Reshaping a minibinder for a Pseudoalteromonas DUF3224 protein

The target is a DUF3224 domain-containing protein from Pseudoalteromonas: MKWQGEFQITDWQEQTRESNVVLAGGKLTTAVVKHVYQGDIIGSGELQYSMAYDAEGSAHFSGIELIQMELGAQTHILVLSHKGKFSQGVAGSEFEVVACEPTHSILGAHGTFTSGEGGTAKYCLEKRS

The starting design is a helical minibinder of 91 residues: NEDEKEFSPEELEEVREFRRFMVRNGYDVMLGALIMGSNGSLRFPVLVRLLKKGKEKEALERVKDNELFERFVKEMIEAFKEFEEELKKAQ

Predicted complex (target, then binder):
Amino acid sequence: MKWQGEFQITDWQEQTRESNVVLAGGKLTTAVVKHVYQGDIIGSGELQYSMAYDAEGSAHFSGIELIQMELGAQTHILVLSHKGKFSQGVAGSEFEVVACEPTHSILGAHGTFTSGEGGTAKYCLEKRS
Amino acid sequence: NEDEKEFSPEELEEVREFRRFMVRNGYDVMLGALIMGSNGSLRFPVLVRLLKKGKEKEALERVKDNELFERFVKEMIEAFKEFEEELKKAQ
């Protein structure tokens, strides 16, 4: 089973954590980022990032995303667990759907996203069944 | 366009130093890069060149009706003024 499409970043609120806990000129941050999903997932998402930047502006990140997936008249709340990296203008994440209420066959899917242009990213999820 | 011409190693080093400054000072560097995408390695240096020339209005005009891109360019303008002040203090 596969799900693919794009999301659009629609909001980004980032805050620096403790400024004295640094990677040699880098920073630690948290962010709340909003997405609009299209393709096989239709709806909205909110991702809470924890990020560790180095001095060059590359970052390692992890986060939890809540997606409101719309299927006709029903909404499924998905929880995704993300781990990723940002380098040279590109962010990539690997994630798993760790919760889904009401349940749906997407629960337990593994996926990735890769950033594109204009605040978009392409995603693909897979689950063997 | 003259502002989009090839960059010297010295210009690219200043671009890197400015990016480091933005990271260190809490600006939304990741958001900016994600908006610019694969063209970020060309767009960010061009924007820095415009700011260095005092062409802040032109830098803003290069962003269309993209609210997040406009927000990032405004942050770049603020950050670059602070960056130049730090460079003057280091002399």

The site is a stretch of beta sheet and its adjoining loops. Target W12, M51, Y53, F61 and F86 form a largely aromatic patch, with D11, E14, E56 and E117 around it. The binder lays helix 2 across this surface, with helices 1 and 5 at the edges. All structures and binding effects here are predicted by computation, and none is measured in a lab. Each round changes the best design so far, the working design, and is compared with it.

What does R19K do in helix 1? Predicted affinity stays about the same. The arginine only grazes target E56, and lysine keeps the charge but has no lasting contact. Binder V23 loses its contacts and R71 its salt bridge, with no clear net cost. The starting design stays.

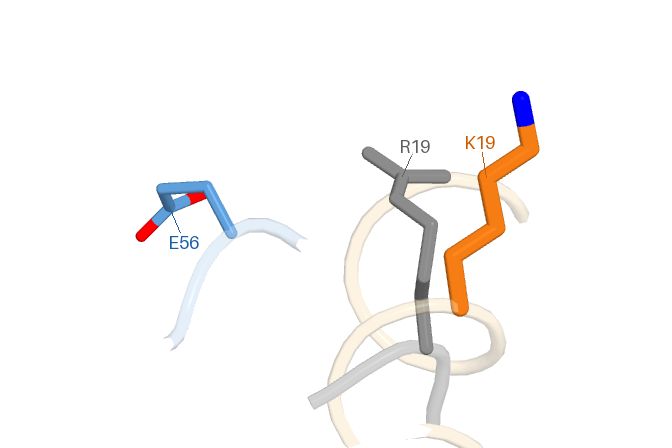
R19K near target E56, with the old side chain in gray, the new one in orange and the target in blue. Throughout, dashed lines are the polar contacts of just the one model drawn; the text follows the consensus of the predictions, so the two can differ.

How does M36Q fare in helix 2? Predicted affinity increases. The methionine has no regular partner, while glutamine brushes target E117 and G118, and binder L68 gains contact with target D11. A polar amide may suit this acidic rim better, though the evidence is thin. M36Q enters the working design.

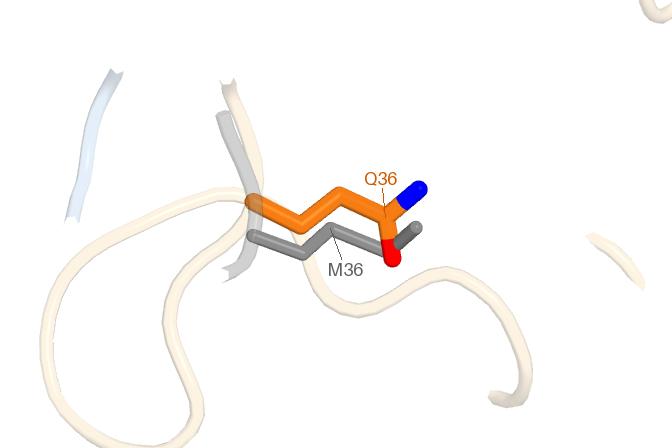
M36Q, with no target residue close enough to be drawn.

Next, what about R71H in helix 5? It is strongly disfavored by the calculation. Arginine forms a salt bridge with target D11 and a hydrogen bond to the backbone of target W12. With histidine, the binder has no reliable placement. Shorter and mostly neutral, histidine probably cannot reach and satisfy that strand in the same way.

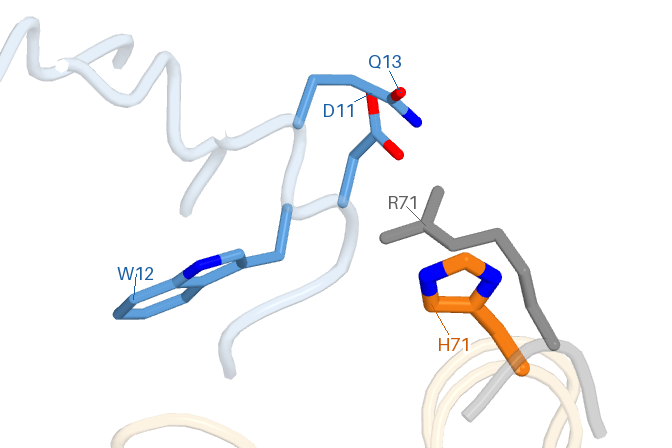
R71H beside target D11, W12 and Q13.

Does L34M change anything in helix 2? Predicted affinity is lower. Leucine rests against target W12, and its backbone hydrogen-bonds to target G119. Methionine keeps W12 and reaches target I9 and S115, but the backbone bond is gone. The longer, more flexible chain may seat the helix less well despite its wider reach.

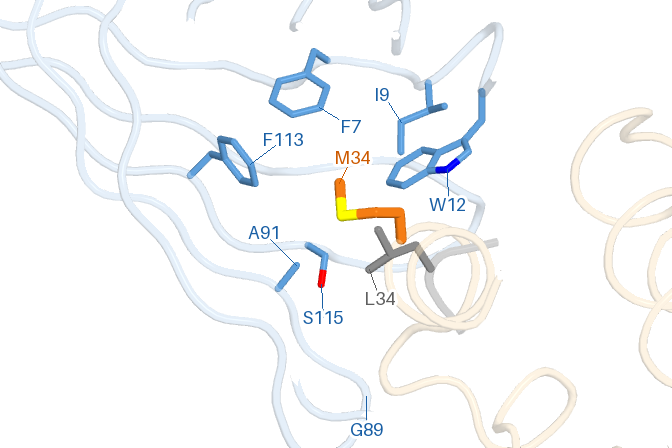
L34M among target residues including I9, W12 and S115.

What happens with L31N, a turn earlier in that helix? Predicted affinity falls sharply. Leucine lies against the indole ring of target W12, and the asparagine variant has no dependable bound position. A small polar amide is likely a poor cover for that ring.

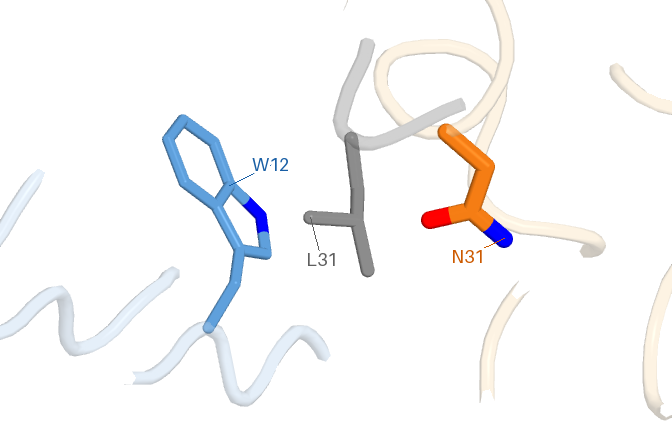
L31N next to target W12.

How do R19K/D65N/M76I work together? The combination is computed to be unfavorable. Position 19 skims target E56 with either side chain, and positions 65 and 76 have no steady contact before or after. Elsewhere, binder L68, F69 and F72 gain contacts, but L31 leaves target W12 and L34 loses its backbone bond to target G119. That shift may be the cost, though it cannot be pinned on one swap.

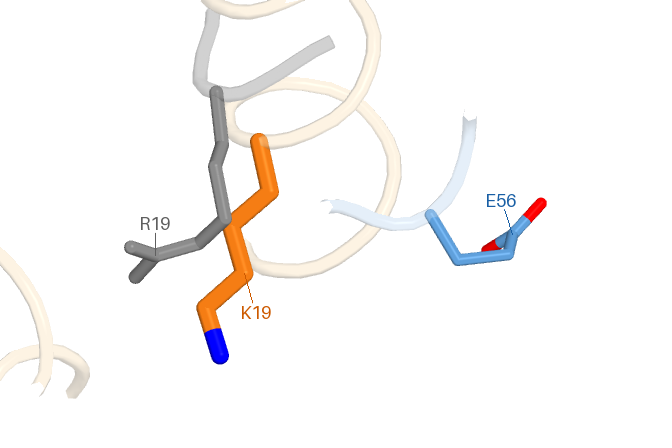
R19K, one of this round's swaps, near target E56.

And L31R? The calculation disfavors it heavily. Leucine's contact with target W12 gives way to a complex that cannot be placed with confidence. Arginine can stack on tryptophan in other settings, but its result here, like asparagine's, suggests that this spot needs a nonpolar side chain.

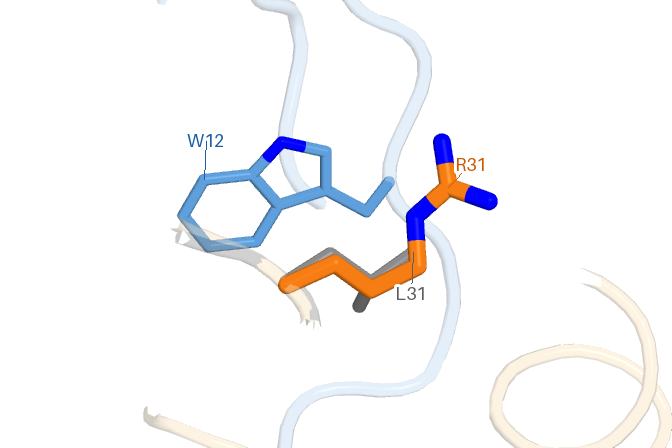
L31R next to target W12.

What comes of L68Q in helix 5? Predicted affinity is much lower. Leucine sits against target D11 and W12, whereas the glutamine variant finds no convincing way to dock. Even beside an aspartate, leucine's compact, greasy shape appears to matter more than a chance to hydrogen-bond.

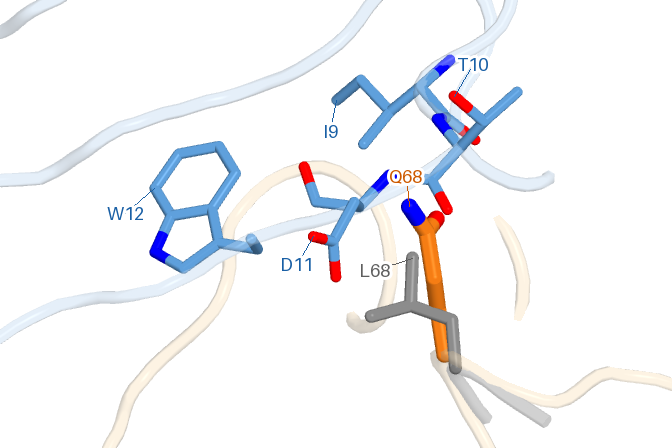
L68Q, laid onto the earlier design's pose, by target I9, T10, D11 and W12.

What is the effect of M30S in helix 2? It is computed to be highly unfavorable. Methionine nestles among target W12, M51, Y53 and F86, and with serine the binding arrangement becomes uncertain. The short, polar side chain presumably leaves this hydrophobic pocket unfilled.

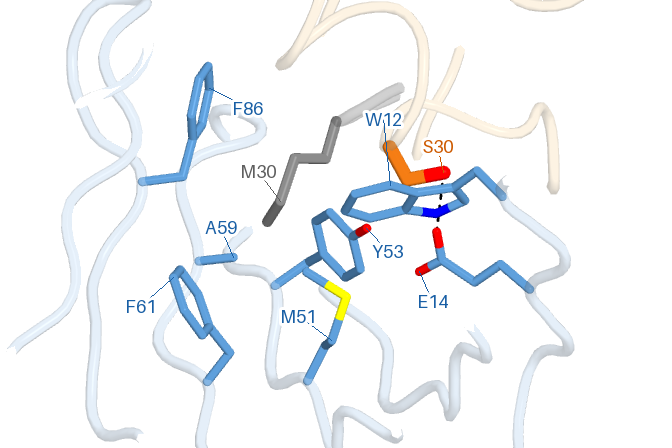
M30S among target residues including W12, M51, Y53 and F86.

Where does S38R/D65N/F72Y lead? This set is favored by the calculation. In the loop after helix 2, serine hardly meets target E117, while arginine lies against it, bringing positive charge near an acid. Positions 65 and 72 remain without steady contacts. Binder R24 also gains target G25, M30 gains target F61, and I35 gains a backbone hydrogen bond to target G118. No swap is tested alone, so the credit belongs to the set, and all three are carried forward.

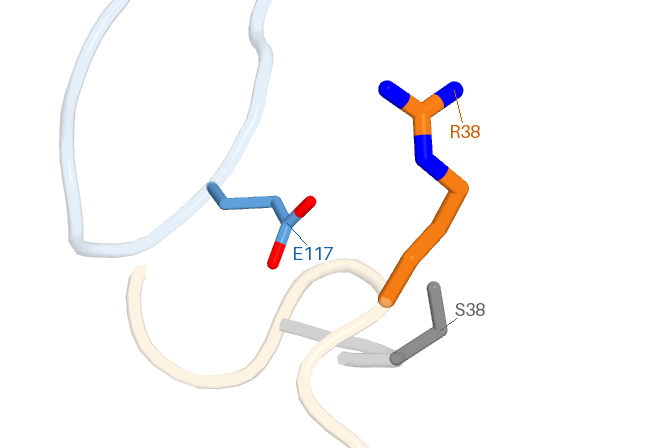
S38R, one of this round's swaps, beside target E117.

How does M30Y compare? Predicted affinity drops steeply. Tyrosine touches the same target residues as methionine: W12, M51, Y53, F61 and F86. At the edge, binder R19 gains target E56 and R24 loses target G25. These changes do not explain so large a fall, but a rigid ring with a hydroxyl may fit the pocket less well than a pliable methionine.

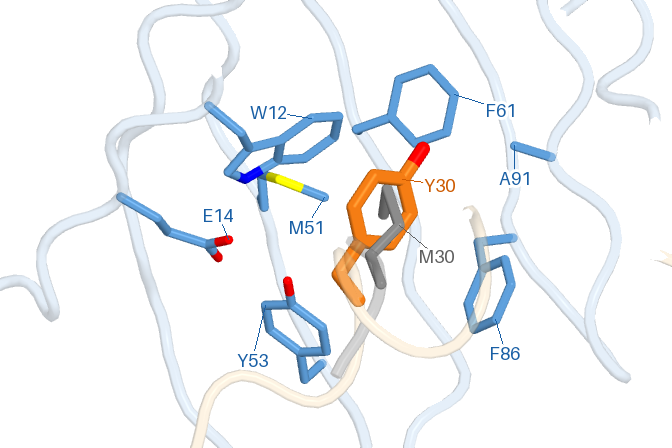
M30Y among target residues including W12, M51, Y53, F61 and F86.

What about L68Y? It is strongly disfavored by the calculation. Leucine leans on target D11 in the working design, and tyrosine leaves the binder without a trustworthy placement. As with glutamine, the replacement may not match leucine's close fit against the strand.

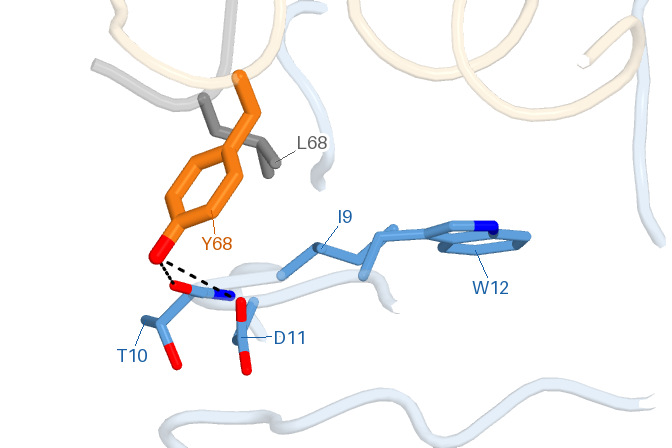
L68Y by target I9, T10, D11 and W12.

Does K53E, a charge reversal in helix 3, matter? Predicted affinity is higher. Neither side chain has a steady contact with the target, so the contacts offer no explanation. An effect within the binder itself is possible. K53E joins the working design.

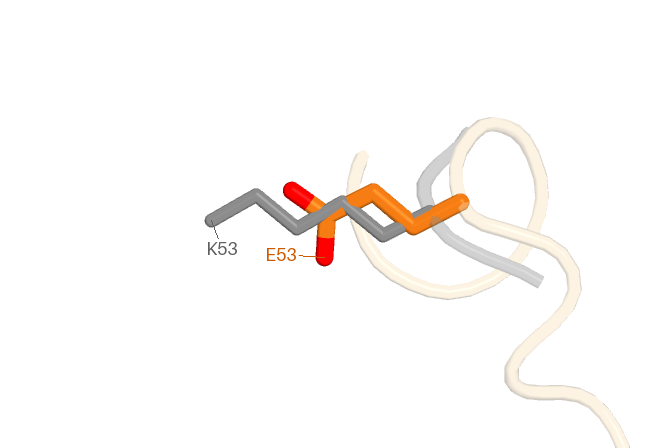
K53E, with no target residue close enough to be drawn.

What does L68F bring? A large decrease in predicted affinity. Leucine contacts target D11 and W12, while phenylalanine contacts target I9, T10 and W12, and binder R19 picks up target E56. Phenylalanine is nonpolar too, so greasiness alone is not enough. Together, the three replacements suggest that leucine's size and branching matter.

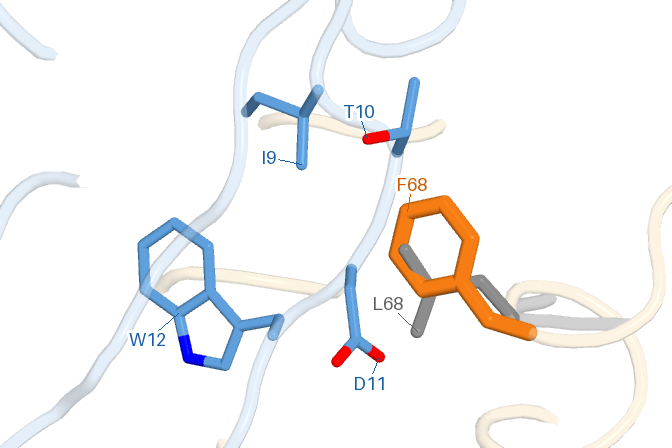
L68F by target I9, T10, D11 and W12.

How does I35P play out in helix 2? It is computed to be very unfavorable. The backbone hydrogen bond from position 35 to target G118 survives, but neighboring L34 loses both target W12 and its bond to target G119. New contacts from binder R19 and M30 do not make up for this. Proline cannot donate a helical hydrogen bond, and it probably distorts this segment.

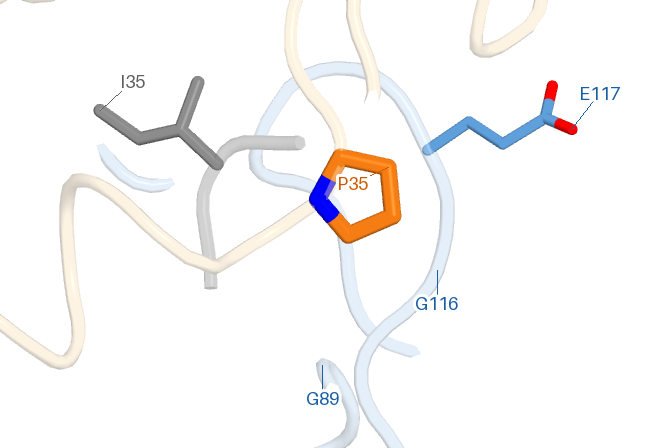
I35P, with the old binder laid onto the new pose, near target G89, G116 and E117.

What follows from D28S, in the loop before helix 2? Predicted affinity decreases. Aspartate sits near the like charge of target E14. Serine removes that pairing but makes only glancing contact with target E14 and K27, and binder L68 loses target W12. The aspartate may help by capping helix 2 or attracting target K27, though the contacts establish neither.

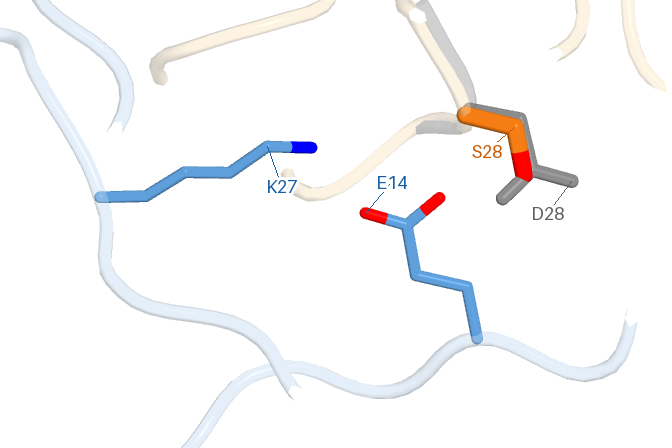
D28S near target E14 and K27.

What does M30S do in the current working design? Predicted affinity is again far lower. This time serine hydrogen-bonds to target W12, E14 and Y53 and still touches W12, but methionine's contacts with target M51, F61 and F86 disappear. The new polar bonds seem a poor trade for filling the pocket.

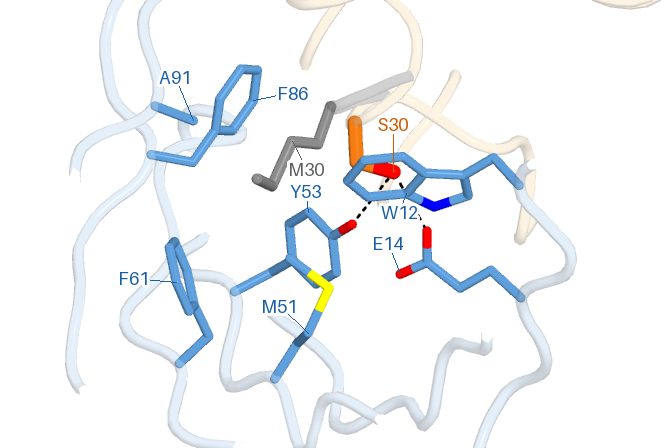
M30S among target residues including W12, E14, Y53 and F86.

And I35R? The calculation disfavors it by a wide margin. Isoleucine's link to target G118 runs through the backbone, which arginine could also supply, yet the variant has no well-defined bound position. Taken with proline, this suggests that isoleucine helps shape the helix where it meets the target's loop.

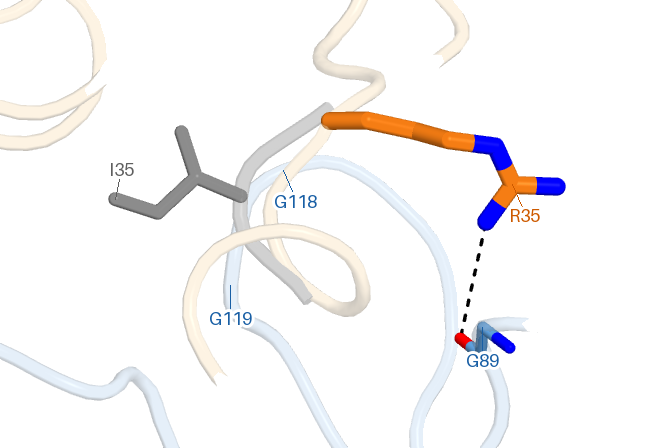
I35R near target G89, G118 and G119.

What is the result of E82K in helix 5? Predicted affinity increases. Neither residue has a lasting contact with the target. Elsewhere, binder R38 gains a hydrogen bond from its backbone to target E117, and L68 loses target W12. Any benefit appears indirect, and its cause is unclear. E82K is kept.

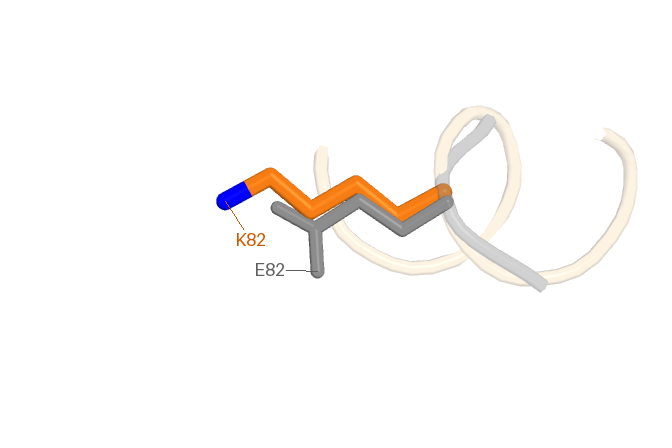
E82K, with no target residue close enough to be drawn.

The best design overall carries M36Q/S38R/K53E/D65N/F72Y/E82K. Its predicted affinity is much higher than the starting design's, and its interface is modelled with confidence: NEDEKEFSPEELEEVREFRRFMVRNGYDVMLGALIQGRNGSLRFPVLVRLLKEGKEKEALERVKNNELFERYVKEMIEAFKKFEEELKKAQ

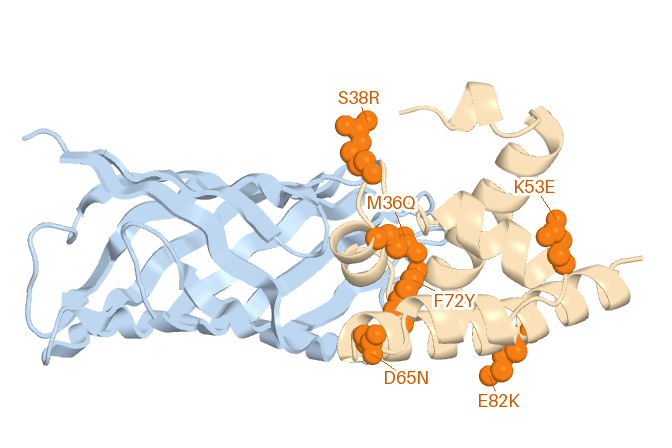
The final complex, with the target in pale blue, the binder in pale orange and the side chains that differ from the start as orange spheres.

Against this target, the predictions favor a closely fitted hydrophobic center. Binder position 30 does best with a flexible methionine among target W12, Y49, M51, Y53, F61 and F86. Leucines at 31 and 34 cover target W12, and a leucine at 68 rests against the strand at target D11. Isoleucine is preferred at 35, where the end of helix 2 meets the backbone of the target's glycine-rich loop.

At the rim, the predictions favor arginine at binder position 71, reaching the backbone of target W12, aspartate at 28 and glutamine at 36. Binder R38 lies along target residues 88 to 90 and E117, though its benefit is seen only together with N65 and Y72. Binder R20 pairs with target E56 but is untested. The computed gains from binder E53 and K82 have no direct contact behind them, so they give no general rule about charge.

The calculations argue against polar side chains at binder positions 30, 31 and 68, aromatic rings at 30 and 68, and proline or arginine at 35. They also caution against judging a swap by its new contacts or by the removal of a like-charge pair, since either can accompany lower predicted affinity.